Reshaping a minibinder's interface with a bacterial peptidase

The surface that the binder covered on its target, a peptidase from an Actinomycetes bacterium, consisted of a helix bearing leucines and a tyrosine, a second short helical stretch, and adjoining loops with serine and acidic residues. The binder, an 86-residue miniprotein, faced it with its first two helices. Every structure and outcome here was computed, reflecting predicted interface quality with no support from experiment.

Target sequence: MTLKISAEHVEAIFAQSVAEYPDECCGVILGPEGSDFAQVLKPMVNSAHSPTFYEFDSKDLLSLYRELDDNSQEIVVVYHSHTETEAYPSRTDIAYASEPNAHYVLVSTRKEIAPEREFRSYRIIDGAVTEEPVEIIAAIGE

Starting binder sequence: GENEIFDRLLKFFEKFIKKLKERGFPPSAINKFRKILYRLFAKAQKKDGGFDEDSLEELLEEAKEEFREIAEKNDVDFDELLEALT

The two are predicted to dock like this:
Amino acid sequence: MTLKISAEHVEAIFAQSVAEYPDECCGVILGPEGSDFAQVLKPMVNSAHSPTFYEFDSKDLLSLYRELDDNSQEIVVVYHSHTETEAYPSRTDIAYASEPNAHYVLVSTRKEIAPEREFRSYRIIDGAVTEEPVEIIAAIGE
Amino acid sequence: GENEIFDRLLKFFEKFIKKLKERGFPPSAINKFRKILYRLFAKAQKKDGGFDEDSLEELLEEAKEEFREIAEKNDVDFDELLEALT
């Protein structure tokens, strides 16, 4: 299934990745239940503070789950950045993946200049990684 | 401001997560436990940061079967783990 994401959100993810370098950045994008439509960008603190690993901050997780319950939304995208390697899930990323219905998006700061910038989307289901296409849309979900 | 009860519960559940890691739970199963715990906390937390203890106990009972299923899929005795937390 094709992830639908706004150009504004793509640029925001890259900006976050640059701003948090040399640490990995992370976050989620919310949308309607059963949707591939990424609407609400929620950057999250990487509590690991690490260039090679990410973990969502506990307070941000609590806030996230309150928002999901309040607005009948789902996690459509789980994203993080790599700092020195390609935008492909590491063995650790694959082992930690627990959202089979989400698009796992990776970016990398190793190539910051478009068109060489890496923005990739994957499904990670029971340890199997499948790359999927991304459709850039004009509309920003609100 | 942060509720002191939430900070204490978070610390307690992070110890539970550490025990899961020590028992060799797969990282994906650990993330599923974290998801259930934080979703439970979000539902139980009042707007002022406090917790309704009766609601939390009810939600924990409802979530136990889901926790058990995850533990059994990973060959871990959930009742033993639950006792280690108390």

Each design was made from the baseline, the best sequence up to that point, and compared with it.

The first design, R34E+R39A+A42L, altered the binder's second helix. Arg34 had formed a salt bridge with target Glu55, Arg39 had rested on target Tyr65, and Ala42 had sat against target Tyr65 and Arg66. The combination was predicted to destabilize the complex severely, and the binder could not be placed reliably. Charge repulsion, lost packing and crowding were all plausible, but could not be told apart.

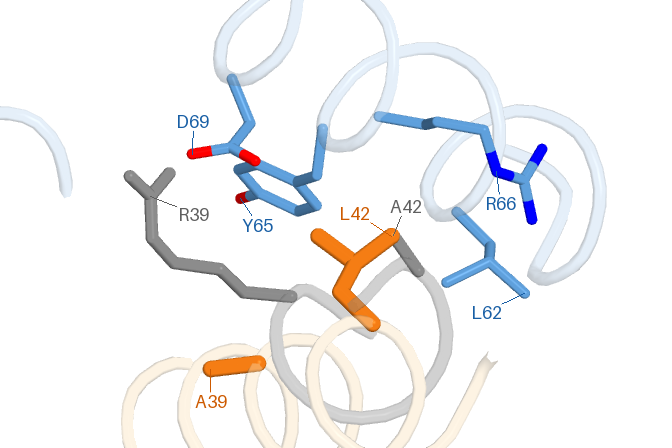
A42L and R39A are shown near target Leu62, Tyr65, Arg66 and Asp69, with old side chains gray, new ones orange and target residues blue. Only one of the repeated predictions is pictured each time, with dashes for its possible hydrogen bonds; the text counts only contacts that most of the models share.

In E2Q+E14R+R34M, binder Glu2 had lacked a steady partner, Glu14 on the same first helix had hydrogen-bonded to target Ser58, and Arg34 had paired with target Glu55. Predicted stability stayed about the same, so the baseline was kept. Arg14 preserved the hydrogen bond, Met34 made no lasting contact, and binder Phe6 gained packing against Ser58. The salt bridge therefore seemed dispensable, unless the other changes compensated for it.

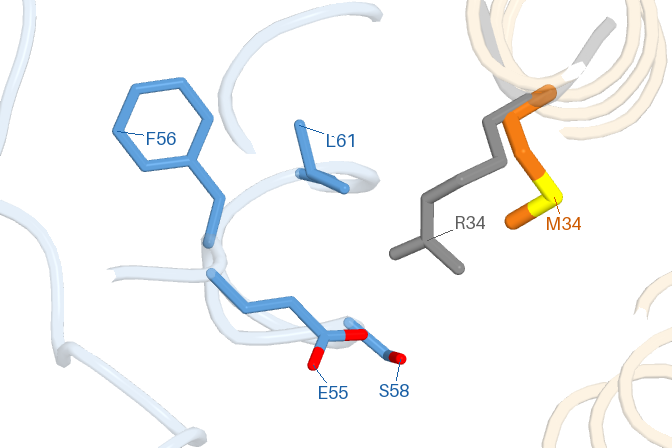
R34M is shown beside target Glu55, Phe56, Ser58 and Leu61.

Next came P27V+Y38N+K47E. On the binder's second helix, Pro27 had lain against target Ala95 and Tyr96, while Tyr38 had hydrogen-bonded to target Ser58 and touched Leu61 and Tyr65. Binder Lys47, in a loop, had no regular contact. A large destabilization was predicted, with no dependable binding geometry. Losing the broad tyrosine ring was a likely contributor, though this design did not isolate it.

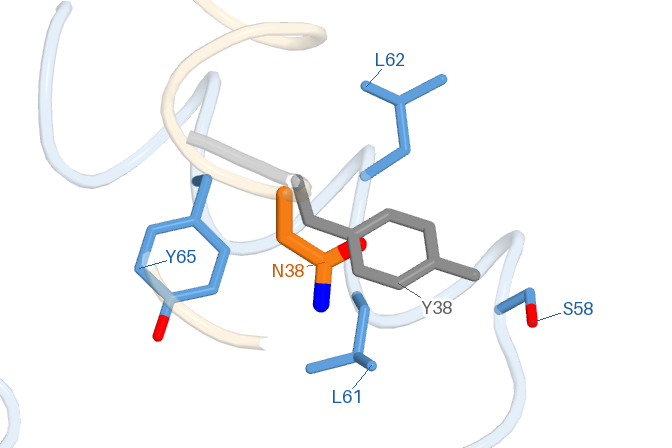
Y38N is laid onto the earlier design's pose, among target Ser58, Leu61, Leu62 and Tyr65.

P27D+K32H+A42Y replaced the same proline, a lysine that only grazed target Ser98, and the alanine facing target Tyr65 and Arg66. These changes were predicted to destabilize the complex greatly and left the binder's position uncertain. Tyrosine may have been too large for the alanine's space, or aspartate too polar for the proline's packing site.

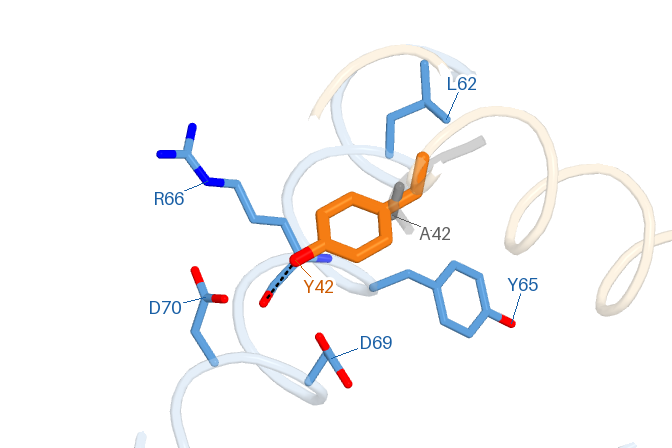
A42Y is shown with target Leu62, Tyr65, Arg66, Asp69 and Asp70.

The fifth design was K21R+N31E+Q45M. Binder Lys21 had made no steady contact, Asn31 had hydrogen-bonded to the backbone of target Tyr96, and Gln45 had just reached target Leu62 and Arg66. This set was predicted to stabilize the complex and became the baseline. Arg21 formed a salt bridge with target Glu55, and Met45 settled against Leu62 and Arg66, as suits a flexible nonpolar side chain. Glu31 leaned on Tyr96, although its negative charge lay near Glu55. Elsewhere, binder Lys35 traded a salt bridge with target Glu99 for a hydrogen bond to Ser98. The new pairing and packing probably outweighed the repulsion, but no single change could take the credit.

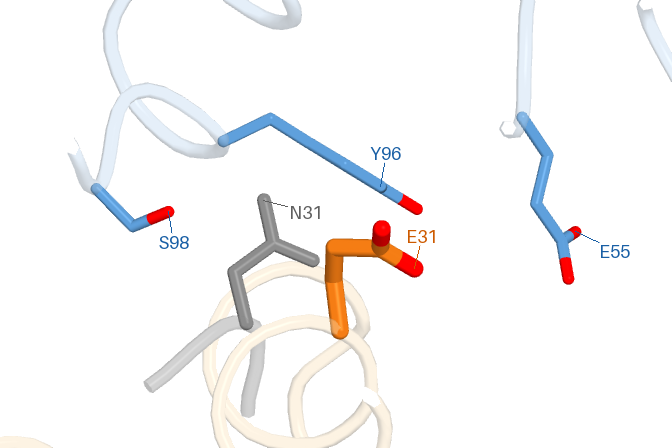
N31E is shown near target Glu55, Tyr96 and Ser98.

R34E was then made alone. In the new baseline, binder Arg34 had a salt bridge with target Glu55 and hydrogen bonds to target Ser58 and the Phe56 backbone. Reversing its charge was predicted to destabilize the complex. Glu34 merely touched target Leu61. Glutamate cannot donate those hydrogen bonds, and it was probably unwelcome beside the target's acidic loop.

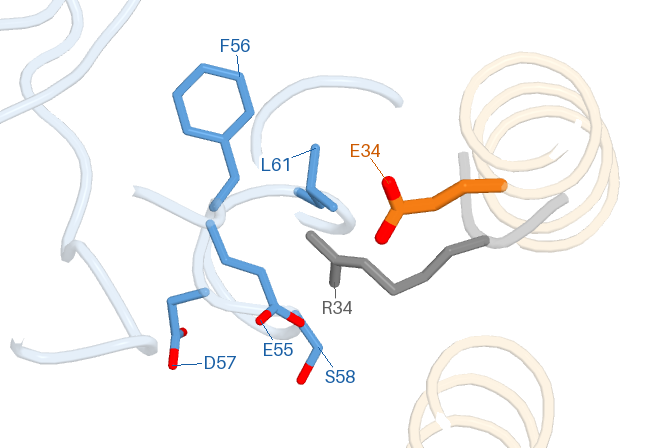
R34E is shown with target Glu55, Phe56, Asp57, Ser58 and Leu61.

F6M exchanged a phenylalanine on the binder's first helix that had rested against target Leu62. The prediction was a less stable complex. Met6 still reached Leu62, and binder Asp7 gained a salt bridge with target Lys59, but binder Ser28 and Lys32 lost packing around target Ala95, Tyr96 and Ser98. A rigid ring may have seated the helix better than a flexible chain did.

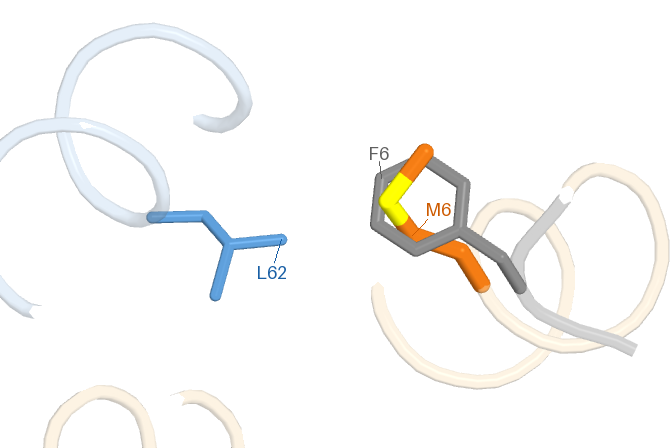
F6M is shown against target Leu62.

R34K+K35Y+A42L combined changes at the arginine bound to target Glu55, Phe56 and Ser58, the lysine bonded to target Ser98, and the alanine against target Tyr65 and Arg66. Together they were predicted to destabilize the complex sharply, and no trustworthy arrangement emerged. Every design that enlarged binder Ala42 had now fared badly, suggesting limited room, although other changes always came with it.

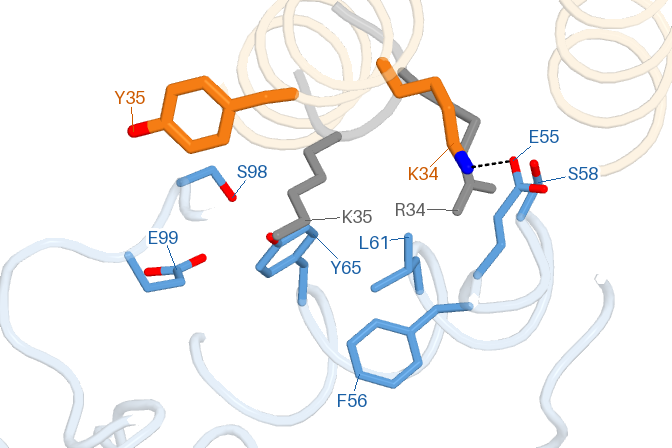
R34K and K35Y are shown with target residues including Glu55, Ser58, Tyr65, Ser98 and Glu99.

In S28V+R34W+F41Y, binder Ser28 had touched target Ala95 and Tyr96, Arg34 had engaged the target's Glu55 loop, and Phe41 had covered target Leu62. Predicted stability fell steeply, and the binding mode was unresolved. A bulky tryptophan in a polar site might have been responsible, as might a branched valine in the helix or a hydroxyl beside the leucine.

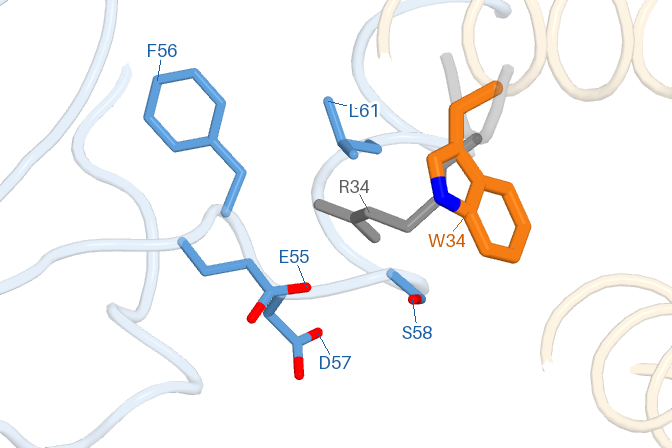
R34W is shown near target Glu55, Phe56, Asp57, Ser58 and Leu61.

The tenth design, K35V, replaced the binder lysine that hydrogen-bonded to target Ser98. It was predicted to destabilize the complex. Val35 met target Tyr65 instead, and binder Lys32 also lost touch with Ser98. A long side chain with a positive tip presumably suited the target loop holding Ser98 and Glu99 better than a short nonpolar one.

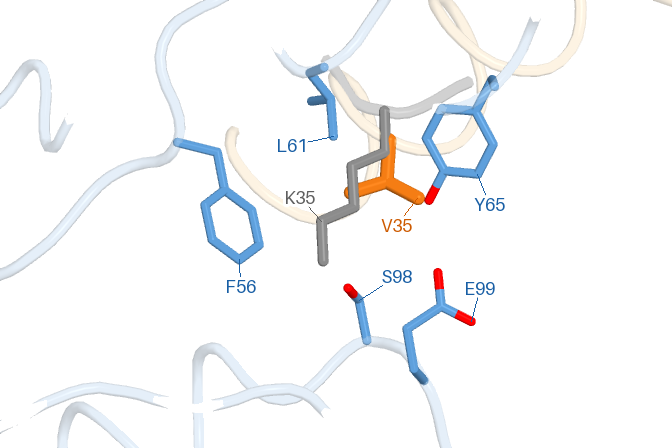
K35V is shown among target Phe56, Leu61, Tyr65, Ser98 and Glu99.

R34K put another positive residue in place of the arginine that bound target Glu55, Phe56 and Ser58. The change was predicted to leave stability essentially unaltered and was not carried forward. Lys34 kept the salt bridge but not the hydrogen bonds to Phe56 and Ser58. Taken with the methionine and glutamate variants, this suggested that avoiding negative charge here mattered more than keeping arginine's whole network.

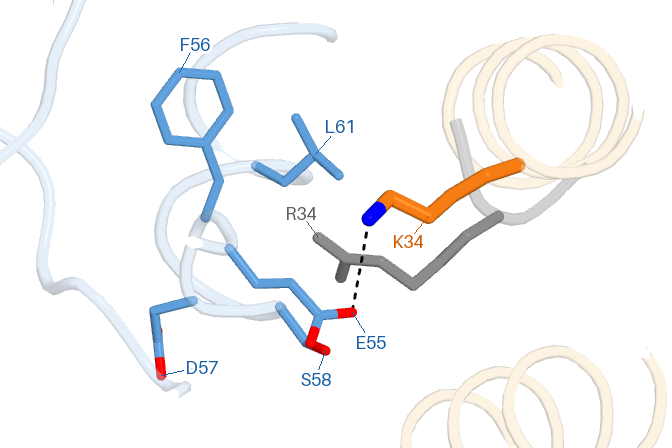
R34K is shown beside target Glu55, Phe56, Asp57, Ser58 and Leu61.

L10K changed a leucine on the binder's first helix that had lain against target Lys59. It was predicted to stabilize the complex greatly, and this design became the baseline. Lys10 rested on target Ser58, while binder Phe6 now spread across target Ser58 and Lys59 as well as Leu62. Lysine may have let the ring settle more closely, or offset nearby negative charge, since binder Glu14 now approached target Glu55. It formed no salt bridge itself, and the contacts explained the size of the gain only partly.

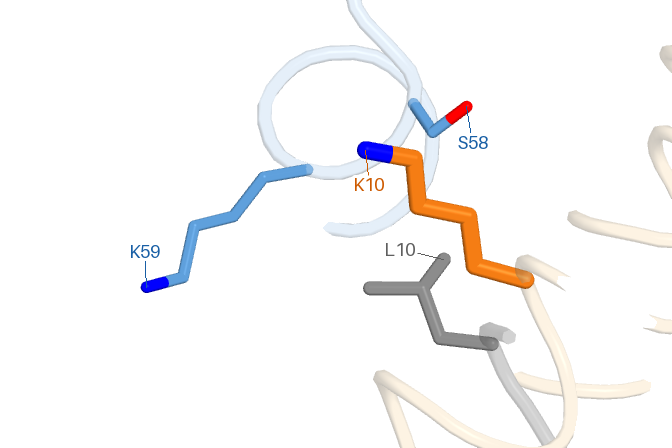
L10K is shown with target Ser58 and Lys59.

K32I followed, at a second-helix lysine that leaned on target Ser98. Here the predicted effect was strongly destabilizing. Ile32 still touched Ser98, but binder Lys46 lost its salt bridges to target Asp69 and Asp70, and binder Arg34 drew away from target Leu61. The branched side chain may have shifted the helix enough to disturb its far end.

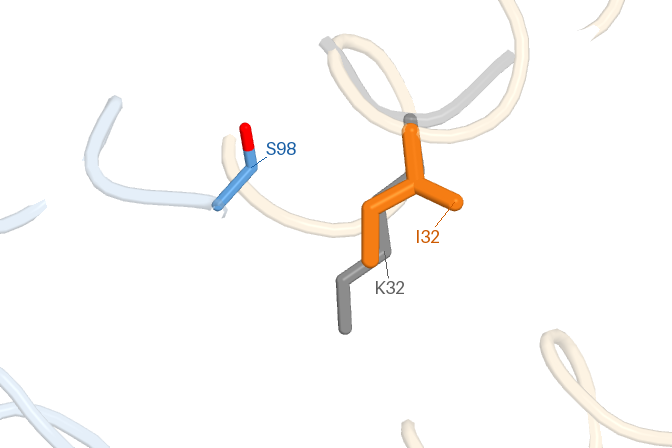
K32I is shown next to target Ser98.

D75G altered an aspartate in a binder loop that had no steady contact with the target. The complex was predicted to be far less stable. Gly75 also stayed clear of the target, yet binder Lys32 and Arg34 lost packing, and binder Lys46 lost its pairing with target Asp69. No direct contact explained this, though glycine's flexibility could have loosened the fold supporting the interface.

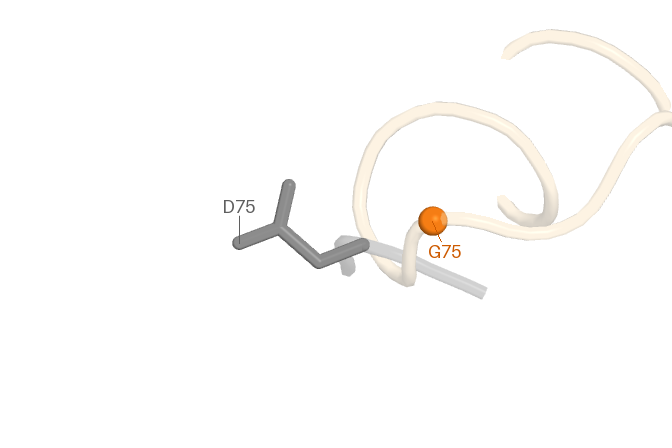
D75G is shown with no target residue close enough to be drawn.

F6Y+P27R+F41Y involved binder Phe6, which had covered target Ser58, Lys59 and Leu62, Pro27, which had met target Ala95 and Tyr96, and Phe41, which had also touched Leu62. The trio was predicted to destabilize the complex badly. Tyr6 retained only Lys59, Arg27 moved to target Phe53, and Tyr41 stayed on Leu62, while binder Lys10 and Glu14 both let go of Ser58. Adding polar groups at these nonpolar positions probably disturbed the fit, though each one's share was unknown.

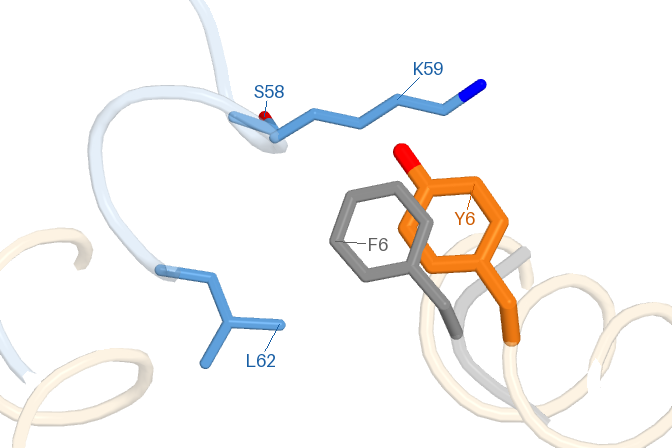
F6Y is shown against target Ser58, Lys59 and Leu62.

Y38Q changed only the binder tyrosine that hydrogen-bonded to target Ser58 and pressed against it and Leu61. A large loss of stability was predicted, and the binder had no well-defined placement. Glutamine can form hydrogen bonds but lacks a broad, rigid face, so the ring probably mattered, consistent with the earlier design containing Y38N.

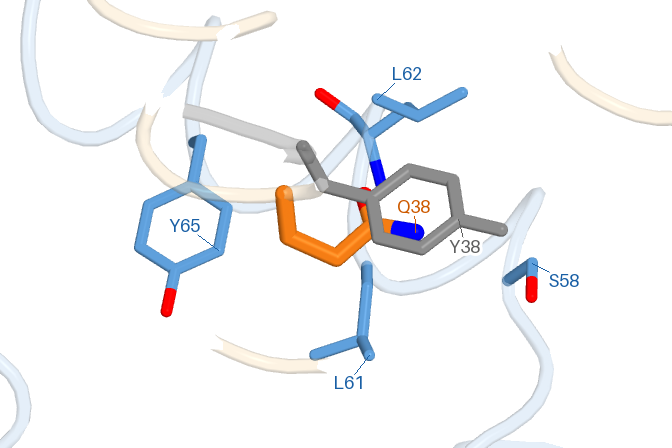
Y38Q is shown among target Ser58, Leu61, Leu62 and Tyr65.

S28N replaced a binder serine whose backbone hydrogen-bonded to the backbone of target Ala95. It was predicted to stabilize the complex and joined the baseline. Asn28 kept the same bond, and no contacts changed elsewhere, leaving the gain unexplained. Asparagine might have favored the local backbone shape that this bond required.

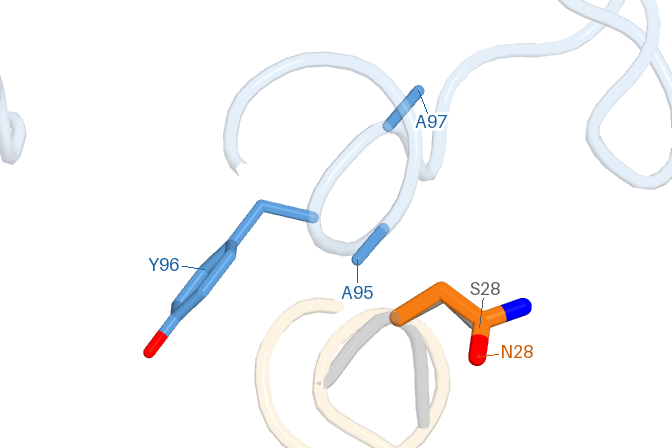
S28N is shown beside target Ala95, Tyr96 and Ala97.

K32I was tried again with Asn28 in place, binder Lys32 still resting on target Ser98. Once more it was predicted to destabilize the complex severely. Ile32 kept that contact, but binder Glu14, Phe41 and Lys46 lost their links to target Ser58, Leu62 and Asp69, respectively. The repetition suggested that a side chain can preserve its own contact while upsetting how the whole binder sits.

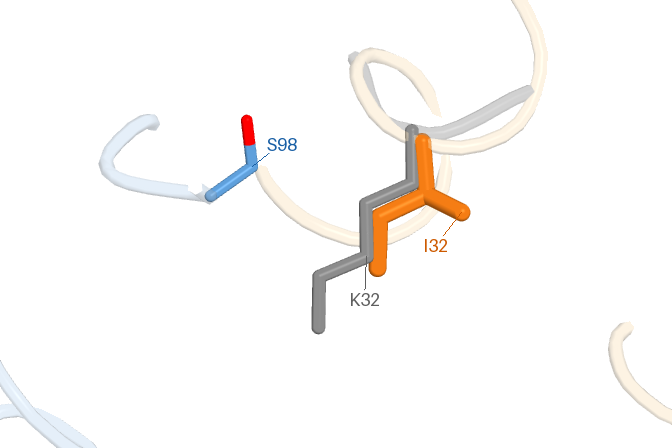
K32I is shown with target Ser98.

The best design overall was the one that added S28N, carrying L10K+K21R+S28N+N31E+Q45M. It was predicted to form a far more stable complex than the starting binder, with a confidently modelled interface.

Final binder sequence: GENEIFDRLKKFFEKFIKKLRERGFPPNAIEKFRKILYRLFAKAMKKDGGFDEDSLEELLEEAKEEFREIAEKNDVDFDELLEALT

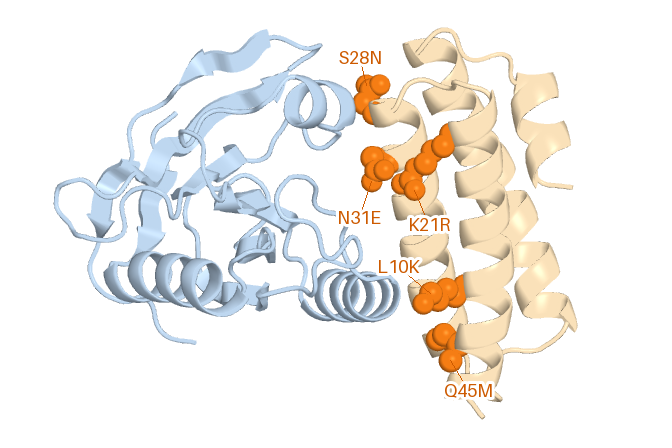
The whole final complex is shown with the target pale blue, the binder pale orange and the side chains that differ from the start as orange spheres.

For this target, the predictions favored aromatic packing along its helix from Ser58 to Leu62, supplied by binder Tyr38 and Phe6 with Phe41 alongside. Around that center they favored long, positive binder side chains: Lys10 by target Ser58, Arg21 and an arginine or lysine at position 34 near target Glu55, Lys32 and Lys35 by target Ser98 and Glu99, and Lys46 opposite target Asp69 and Asp70. Binder Pro27 and Asn28 fitted the target's Ala95 and Tyr96, while small Ala42 sat against its Tyr65 and Arg66. Support for binder positions 21, 27, 41 and 42 came only from combined changes, and Lys46 was never varied. The predictions argued against an acid at binder position 34, removing the ring at 6 or 38, branched nonpolar residues at 32 or 35, glycine at 75 and, less certainly, bulk at 42.